# Side-chain chemistry in a minibinder for a DUF1931 protein

The target was a bacterial DUF1931 family protein: MPVMGAARFERFFRMAASLDVDKSDLKRYDEFLDAKIHDLFVVAKATAKANGRDVIEPSDLPVTKGLQERMHEFHKLDEDLDVAPLIEQLLARPALEITISEDTEARLPAIAGGLSVALAQAFKIIDPRVKNPGSAEWDHVFRMFELLL

The starting minibinder was: SEVARDLAEQRREKRRFLEKYRRHRERLLERLDEKGRERGGSPEENAAHRRKAERALAGIKADGLQIFQNIERILAALLEEERRRARQ

A model of the two together, with the target as the first chain:
Amino acid sequence: MPVMGAARFERFFRMAASLDVDKSDLKRYDEFLDAKIHDLFVVAKATAKANGRDVIEPSDLPVTKGLQERMHEFHKLDEDLDVAPLIEQLLARPALEITISEDTEARLPAIAGGLSVALAQAFKIIDPRVKNPGSAEWDHVFRMFELLL
Amino acid sequence: SEVARDLAEQRREKRRFLEKYRRHRERLLERLDEKGRERGGSPEENAAHRRKAERALAGIKADGLQIFQNIERILAALLEEERRRARQ
């Protein structure tokens, strides 16, 4: 992870939820994104197959009302932060036995941005006064996200 | 049929989601209450934080149900069409 990317990561969490995350937390954040994007594509694959398609299209992605709201919040934050390129660098293509359309792939940075806002806000749901989340706080938040997919 | 099997599995997955949601909700709210006692906030402040957490968790439940219900709806329609054609 480049040094400039670490600074944007820290600034994002500060702006999104008043959190002071550590540079060492970047690995946890990257693992979170990888896991949730994979989960999202597992659902999208099921939707595409149910519709008789071998290609995941944008409509197959499970963009719920809650995720859509977080994506709107992310877009507002990113106007000043320009974190989307960092998120795009972190995204790995899921190892699935199905084709993902170019239009679907283009949606991923915004969806990951929405998931990132949701992640940041989850710390304050569990403990509204937390400022410097440690390993225990990250573990609690990750267990909350097991409920999303 | 394969569609009927897939629909049954989808319904089982929805039930597993709801059971997991119930357990995790209980654990998360217990931790929130514990943190409220440790930090000594007023009863009014702690109740407000709990209500906010309950609303967020209810939103997570609704989102998860939306995902399962959408796939279930597609499979149920396919099964109905499959049965209609079999009567011809």

All structures and binding outcomes described here were computational predictions, and none was measured.

## Around the target's Pro128 loop and last helix

Under L32A and H49Y, predicted affinity fell far below that of the starting sequence, which remained the working design. Binder Leu32 had grazed target Ile125, Ile126 and Pro128, while binder His49 had rested against that proline. The candidate could not be placed reliably on the target, and the loss could not be assigned to either mutation alone.

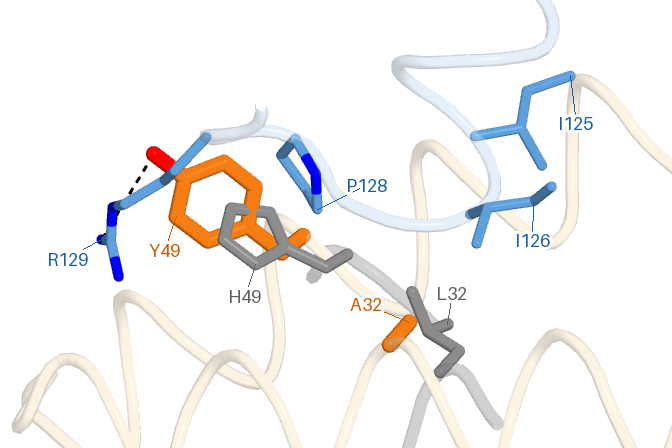
L32A and H49Y are shown with target Ile125, Ile126, Pro128 and Arg129, with old side chains gray, new ones orange and target residues blue. These views use one predicted model apiece and draw its polar contacts as dashes; the text goes by what most predictions agree on, which may be fewer bonds.

Scoring I60F suggested essentially unchanged binding. Binder Ile60 had lain against target Met144, Leu147 and Leu148; phenylalanine kept the first two and exchanged Leu148 for Phe145. Elsewhere, binder Glu45 lost its salt bridge to target Arg129. The hydrophobic patch apparently accepted a ring without rewarding it, and Ile60 stayed.

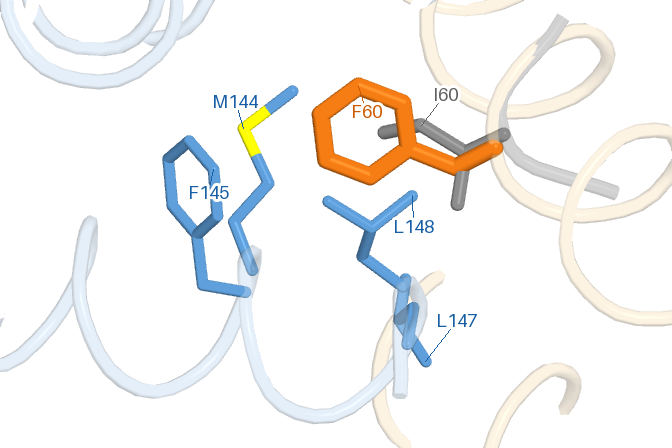
I60F is shown with target Met144, Phe145, Leu147 and Leu148.

Carrying R31E, the binder was predicted to bind about as well as the working design. Glutamate still touched target His140 but lost arginine's hydrogen bond to it. Among other shifts, binder Lys35 gained a salt bridge to target Glu137, and binder Ile60 left target Met144. These changes may have balanced out, and the mutation was not kept.

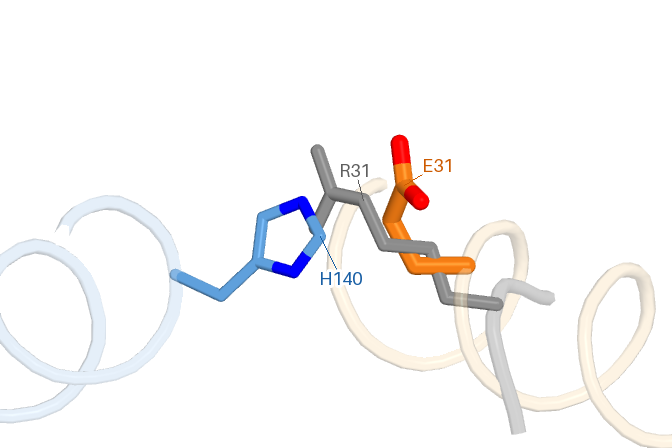
R31E is shown beside target His140.

## Target Thr64, Leu147 and the surface around Ile125

When D63E was modeled, it appeared to impair binding. Binder Asp63 had nestled against target Thr64, hydrogen-bonding to it and to the backbone of target Gly66. Glutamate offered the same charge on a longer arm, perhaps a less comfortable fit in this sequence, but no dependable structure was available to check. Asp63 was retained.

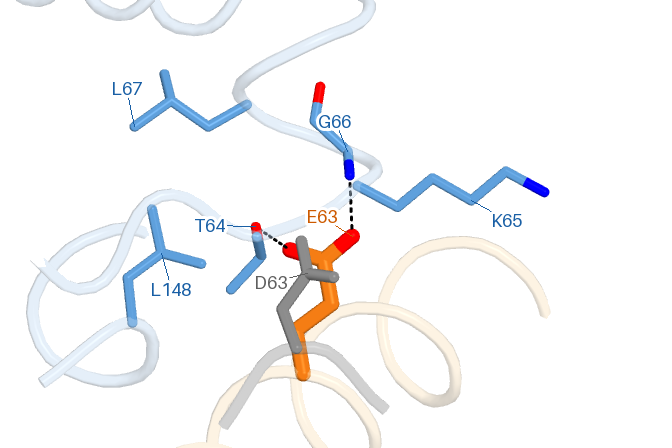
D63E is shown with target Thr64, Lys65 and Gly66.

Relative to the working design, Y21A was predicted to disfavor complex formation. Binder Tyr21 had leaned on target Leu147, whereas the alanine candidate's placement was uncertain. A methyl group probably could not cover the leucine as the ring had, and Tyr21 stayed.

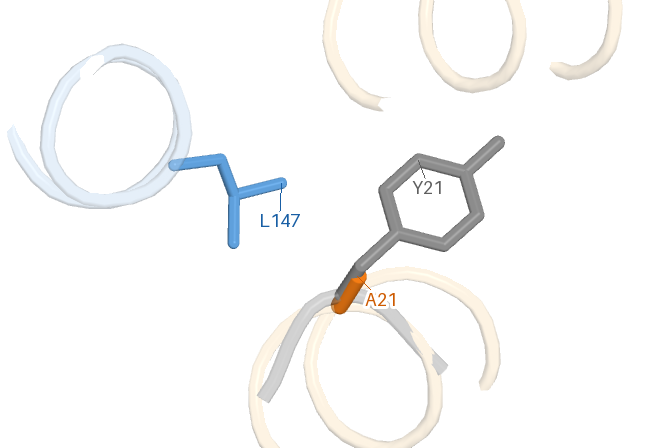
Y21A is shown beside target Leu147.

Under E45W and A56E, computed affinity held steady. Binder Trp45 traded glutamate's salt bridge with target Arg129 for packing against that arginine and the adjacent Pro128. Binder Glu56 touched target Ile125, as alanine had. New packing may have offset lost polar contact, although the individual effects were not separated. Neither mutation was carried forward.

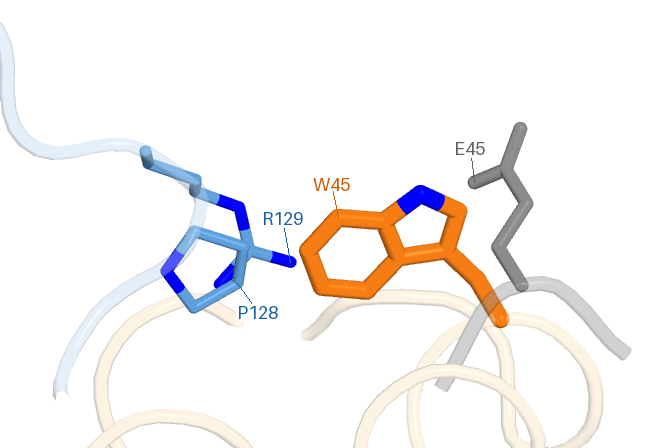
E45W is shown with target Pro128 and Arg129.

Scoring L28S with R31N suggested little change in binding. Binder Leu28 had packed against target Ile126 and Met144, while serine instead hydrogen-bonded to target His140. Binder Asn31 stayed against that histidine, but its hydrogen bond went to the backbone of target Ile126. Polar contacts seemed able to stand in for hydrophobic ones here, and the working design was unchanged.

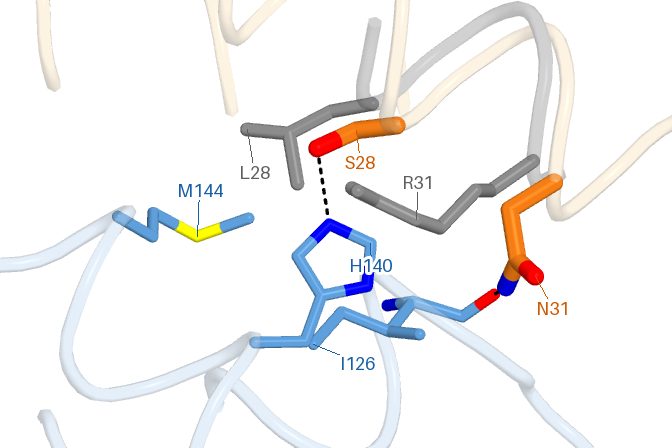
L28S and R31N are shown with target Ile126, His140 and Met144.

With A56L, the candidate was expected to be a weaker binder than the working design. Binder Ala56 had sat against target Ile125, and leucine gave no trustworthy bound arrangement. Size alone was a poor explanation, since glutamate had been tolerated alongside E45W; leucine's bulky branched end may have been harder to accommodate. Ala56 remained.

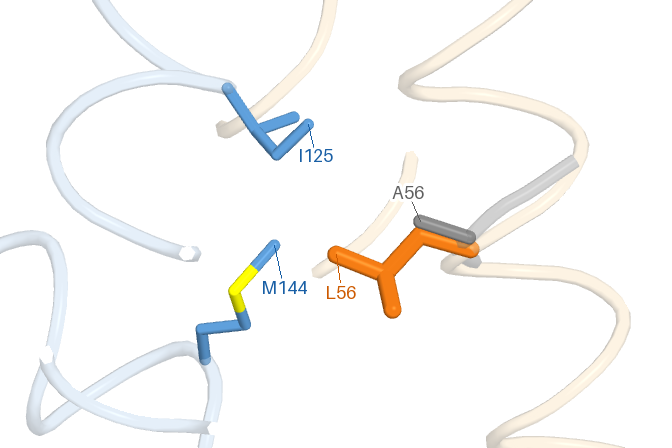
A56L is shown with target Ile125 and Met144.

Modeled together, R31F and D63E appeared to leave binding unaffected. Binder Phe31 lost arginine's hydrogen bond but lay against target Ile126, Glu137 and His140. Binder Glu63 reproduced aspartate's hydrogen bonds to target Thr64 and Gly66. Because D63E alone had fared worse, R31F probably compensated for it. The pair was not adopted.

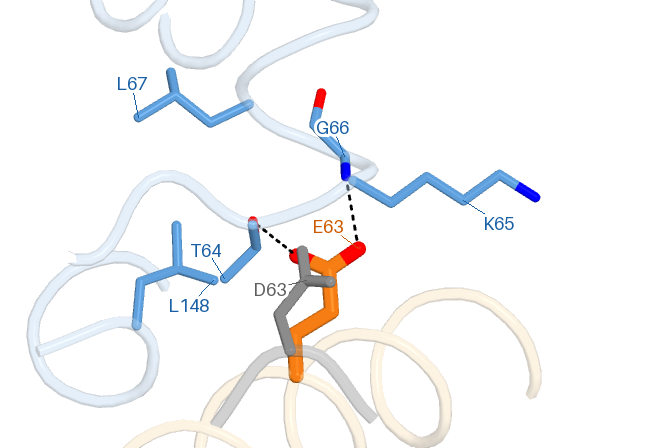
D63E is shown near target Thr64, Gly66 and Leu148.

Compared with the working design, D63L was predicted to disfavor complex formation strongly, and it was set aside. No reliable complex emerged, but leucine's side chain could not have supplied the hydrogen bonds to target Thr64 and Gly66. Losing polarity at this site thus seemed more costly than lengthening the acid.

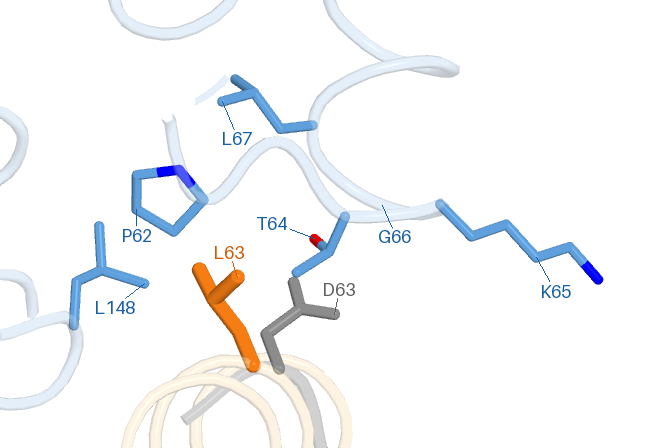
D63L is shown with target Pro62, Thr64 and Gly66.

## Along the target's last helix and toward Val43 and Ala50

Under L28I and L75F, predicted affinity stayed about level. Binder Ile28 kept leucine's contact with target Met144 but lost target Ile126, which binder Arg31 picked up. Binder Leu75 had rested on target Ala50, whereas phenylalanine only brushed target Ala46. These hydrophobic exchanges seemed tolerable together, and neither was kept.

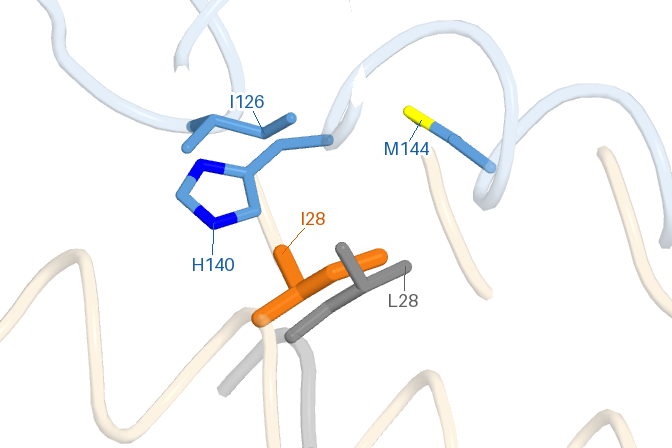
L28I is shown with target Ile126, His140 and Met144.

Scoring H24I suggested better binding, and this candidate became the working design. Both histidine and isoleucine touched target Leu147, and binder Lys20 now reached it too. The likely advantage was chemical: a wholly nonpolar side chain suited the leucine surface better than a polar imidazole ring.

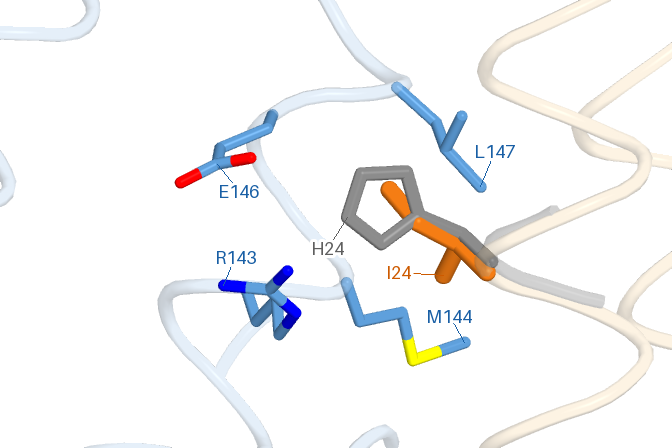
H24I is shown with target Arg143, Met144, Glu146 and Leu147.

Carrying R27E as well, the binder was predicted to bind more strongly than the working design. Binder Arg27 had made no lasting target contact, while glutamate formed a salt bridge with target Arg143. Binder Lys35 also paired with target Glu137. Replacing a like charge near Arg143 with an opposite one plausibly explained the gain, and R27E was carried forward.

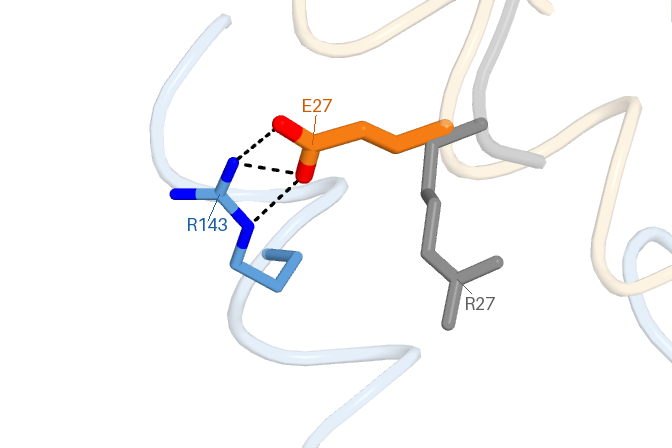
R27E is shown beside target Arg143.

When G64R was modeled, it appeared to enhance binding, and it joined the working design. Binder Gly64 had lacked a steady partner, and arginine only skimmed target Val43, Leu147 and Leu149. Farther away, binder Glu2 and Asp6 gained salt bridges to target Lys49, while some packing was lost, including that of binder Ile67 on target Val43. The light local contacts did not readily explain the gain; the distant bridges, or a steadier helix without glycine, may have contributed.

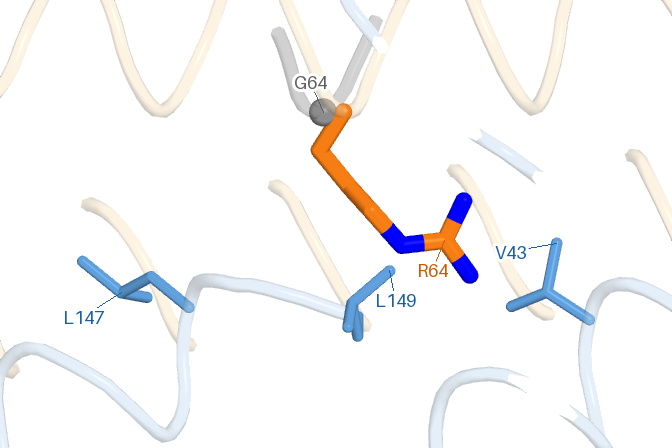
G64R is shown with target Val43, Leu147 and Leu149.

## The target loop from Asp127 to Arg129

Relative to the working design, R39K seemed to leave modeled complex formation unaffected. Binder Arg39 had formed a salt bridge with target Asp127 while lying against the like-charged target Arg129. Lysine kept only the packing, and binder Lys35 lost its bridge to target Glu137. The contacts did not explain why these losses cost so little. Arg39 stayed.

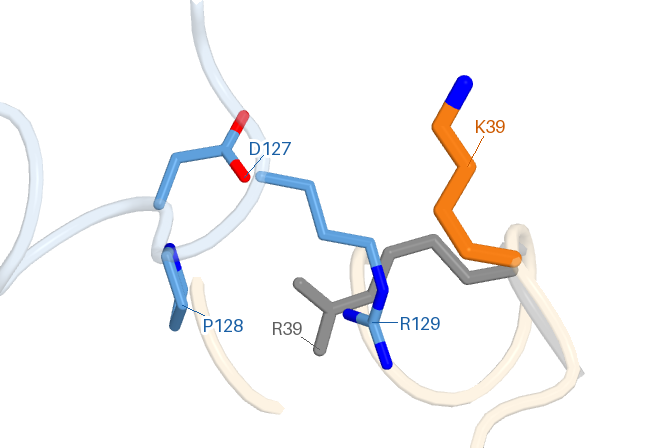
R39K is shown with target Asp127, Pro128 and Arg129.

Under L32V and G41F, predicted affinity went up, and both mutations entered the working design. Binder Leu32 had by then contacted target Ile126 and Pro128, and valine kept only Ile126. In the binder's loop, Gly41 had had no regular partner, whereas phenylalanine covered target Pro128 and Arg129. A ring against proline and arginine was a plausible benefit, but neither mutation was tried alone.

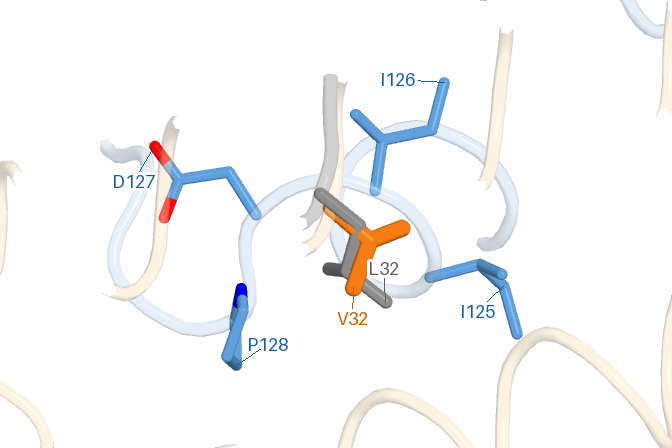
L32V is shown with target Ile125, Ile126, Asp127 and Pro128.

## Target Ala50 and His140

Scoring I74V suggested no real change in binding. Both side chains rested on target Ala50, so isoleucine's extra carbon apparently added little to this small nonpolar contact. The working design kept Ile74.

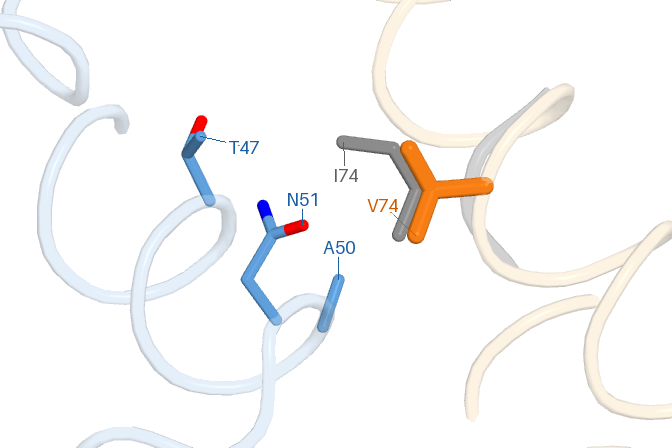
I74V is shown with target Thr47, Ala50 and Asn51.

With R31N, the candidate was expected to bind much like the working design. Binder Arg31 had touched target Ile126 and His140; asparagine gave up the isoleucine but stayed against the histidine and hydrogen-bonded to it. The exchange appeared even, and Arg31 was retained.

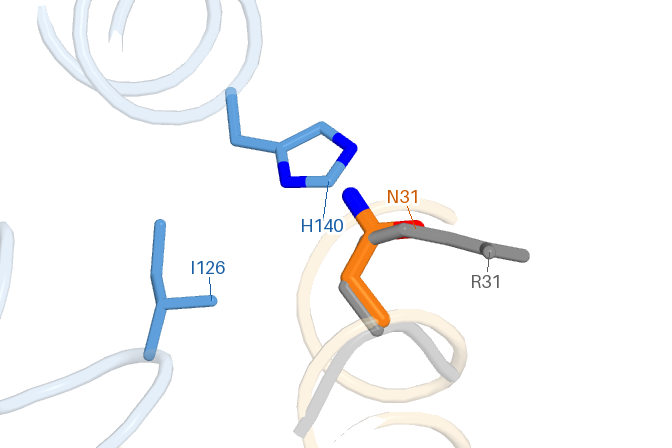
R31N is shown with target Ile126 and His140.

## The interface as a whole

The best design combined H24I, R27E, L32V, G41F and G64R. It was predicted to bind far better than the starting design, and its interface was modeled with confidence.

Its sequence was: SEVARDLAEQRREKRRFLEKYRRIREELLERVDEKGRERGFSPEENAAHRRKAERALAGIKADRLQIFQNIERILAALLEEERRRARQ

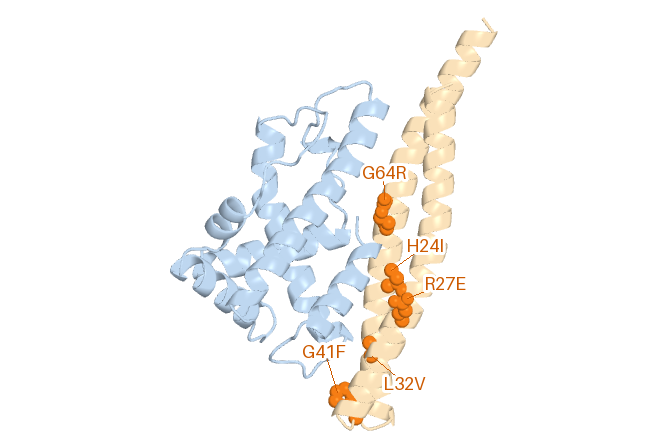
The final complex is shown with the target pale blue, the binder pale orange and side chains that differ from the start as orange spheres.

The predictions favored nonpolar cover for target Met144, Leu147 and Leu148, supplied by binder residues including Phe17, Tyr21, Ile24 and Ile60. Tyrosine was preferred to alanine at binder position 21, and isoleucine to histidine at 24. Around this patch, they favored matched polar groups: binder Glu27 opposite target Arg143, and the short acid Asp63 at target Thr64 and Gly66. Arginine was preferred to glycine at binder position 64, and binder Val32 and Phe41 were favored as a pair against the target stretch from Ile126 to Arg129.

Binder positions 31, 39, 60 and 74 accepted the single replacements tried, as 28, 45 and 75 did within pairs, without clear gain. The changes to avoid, according to the predictions, were stripping the ring from binder position 21, placing leucine at 56, lengthening Asp63 on its own and, above all, putting nonpolar leucine at 63 or combining L32A with H49Y.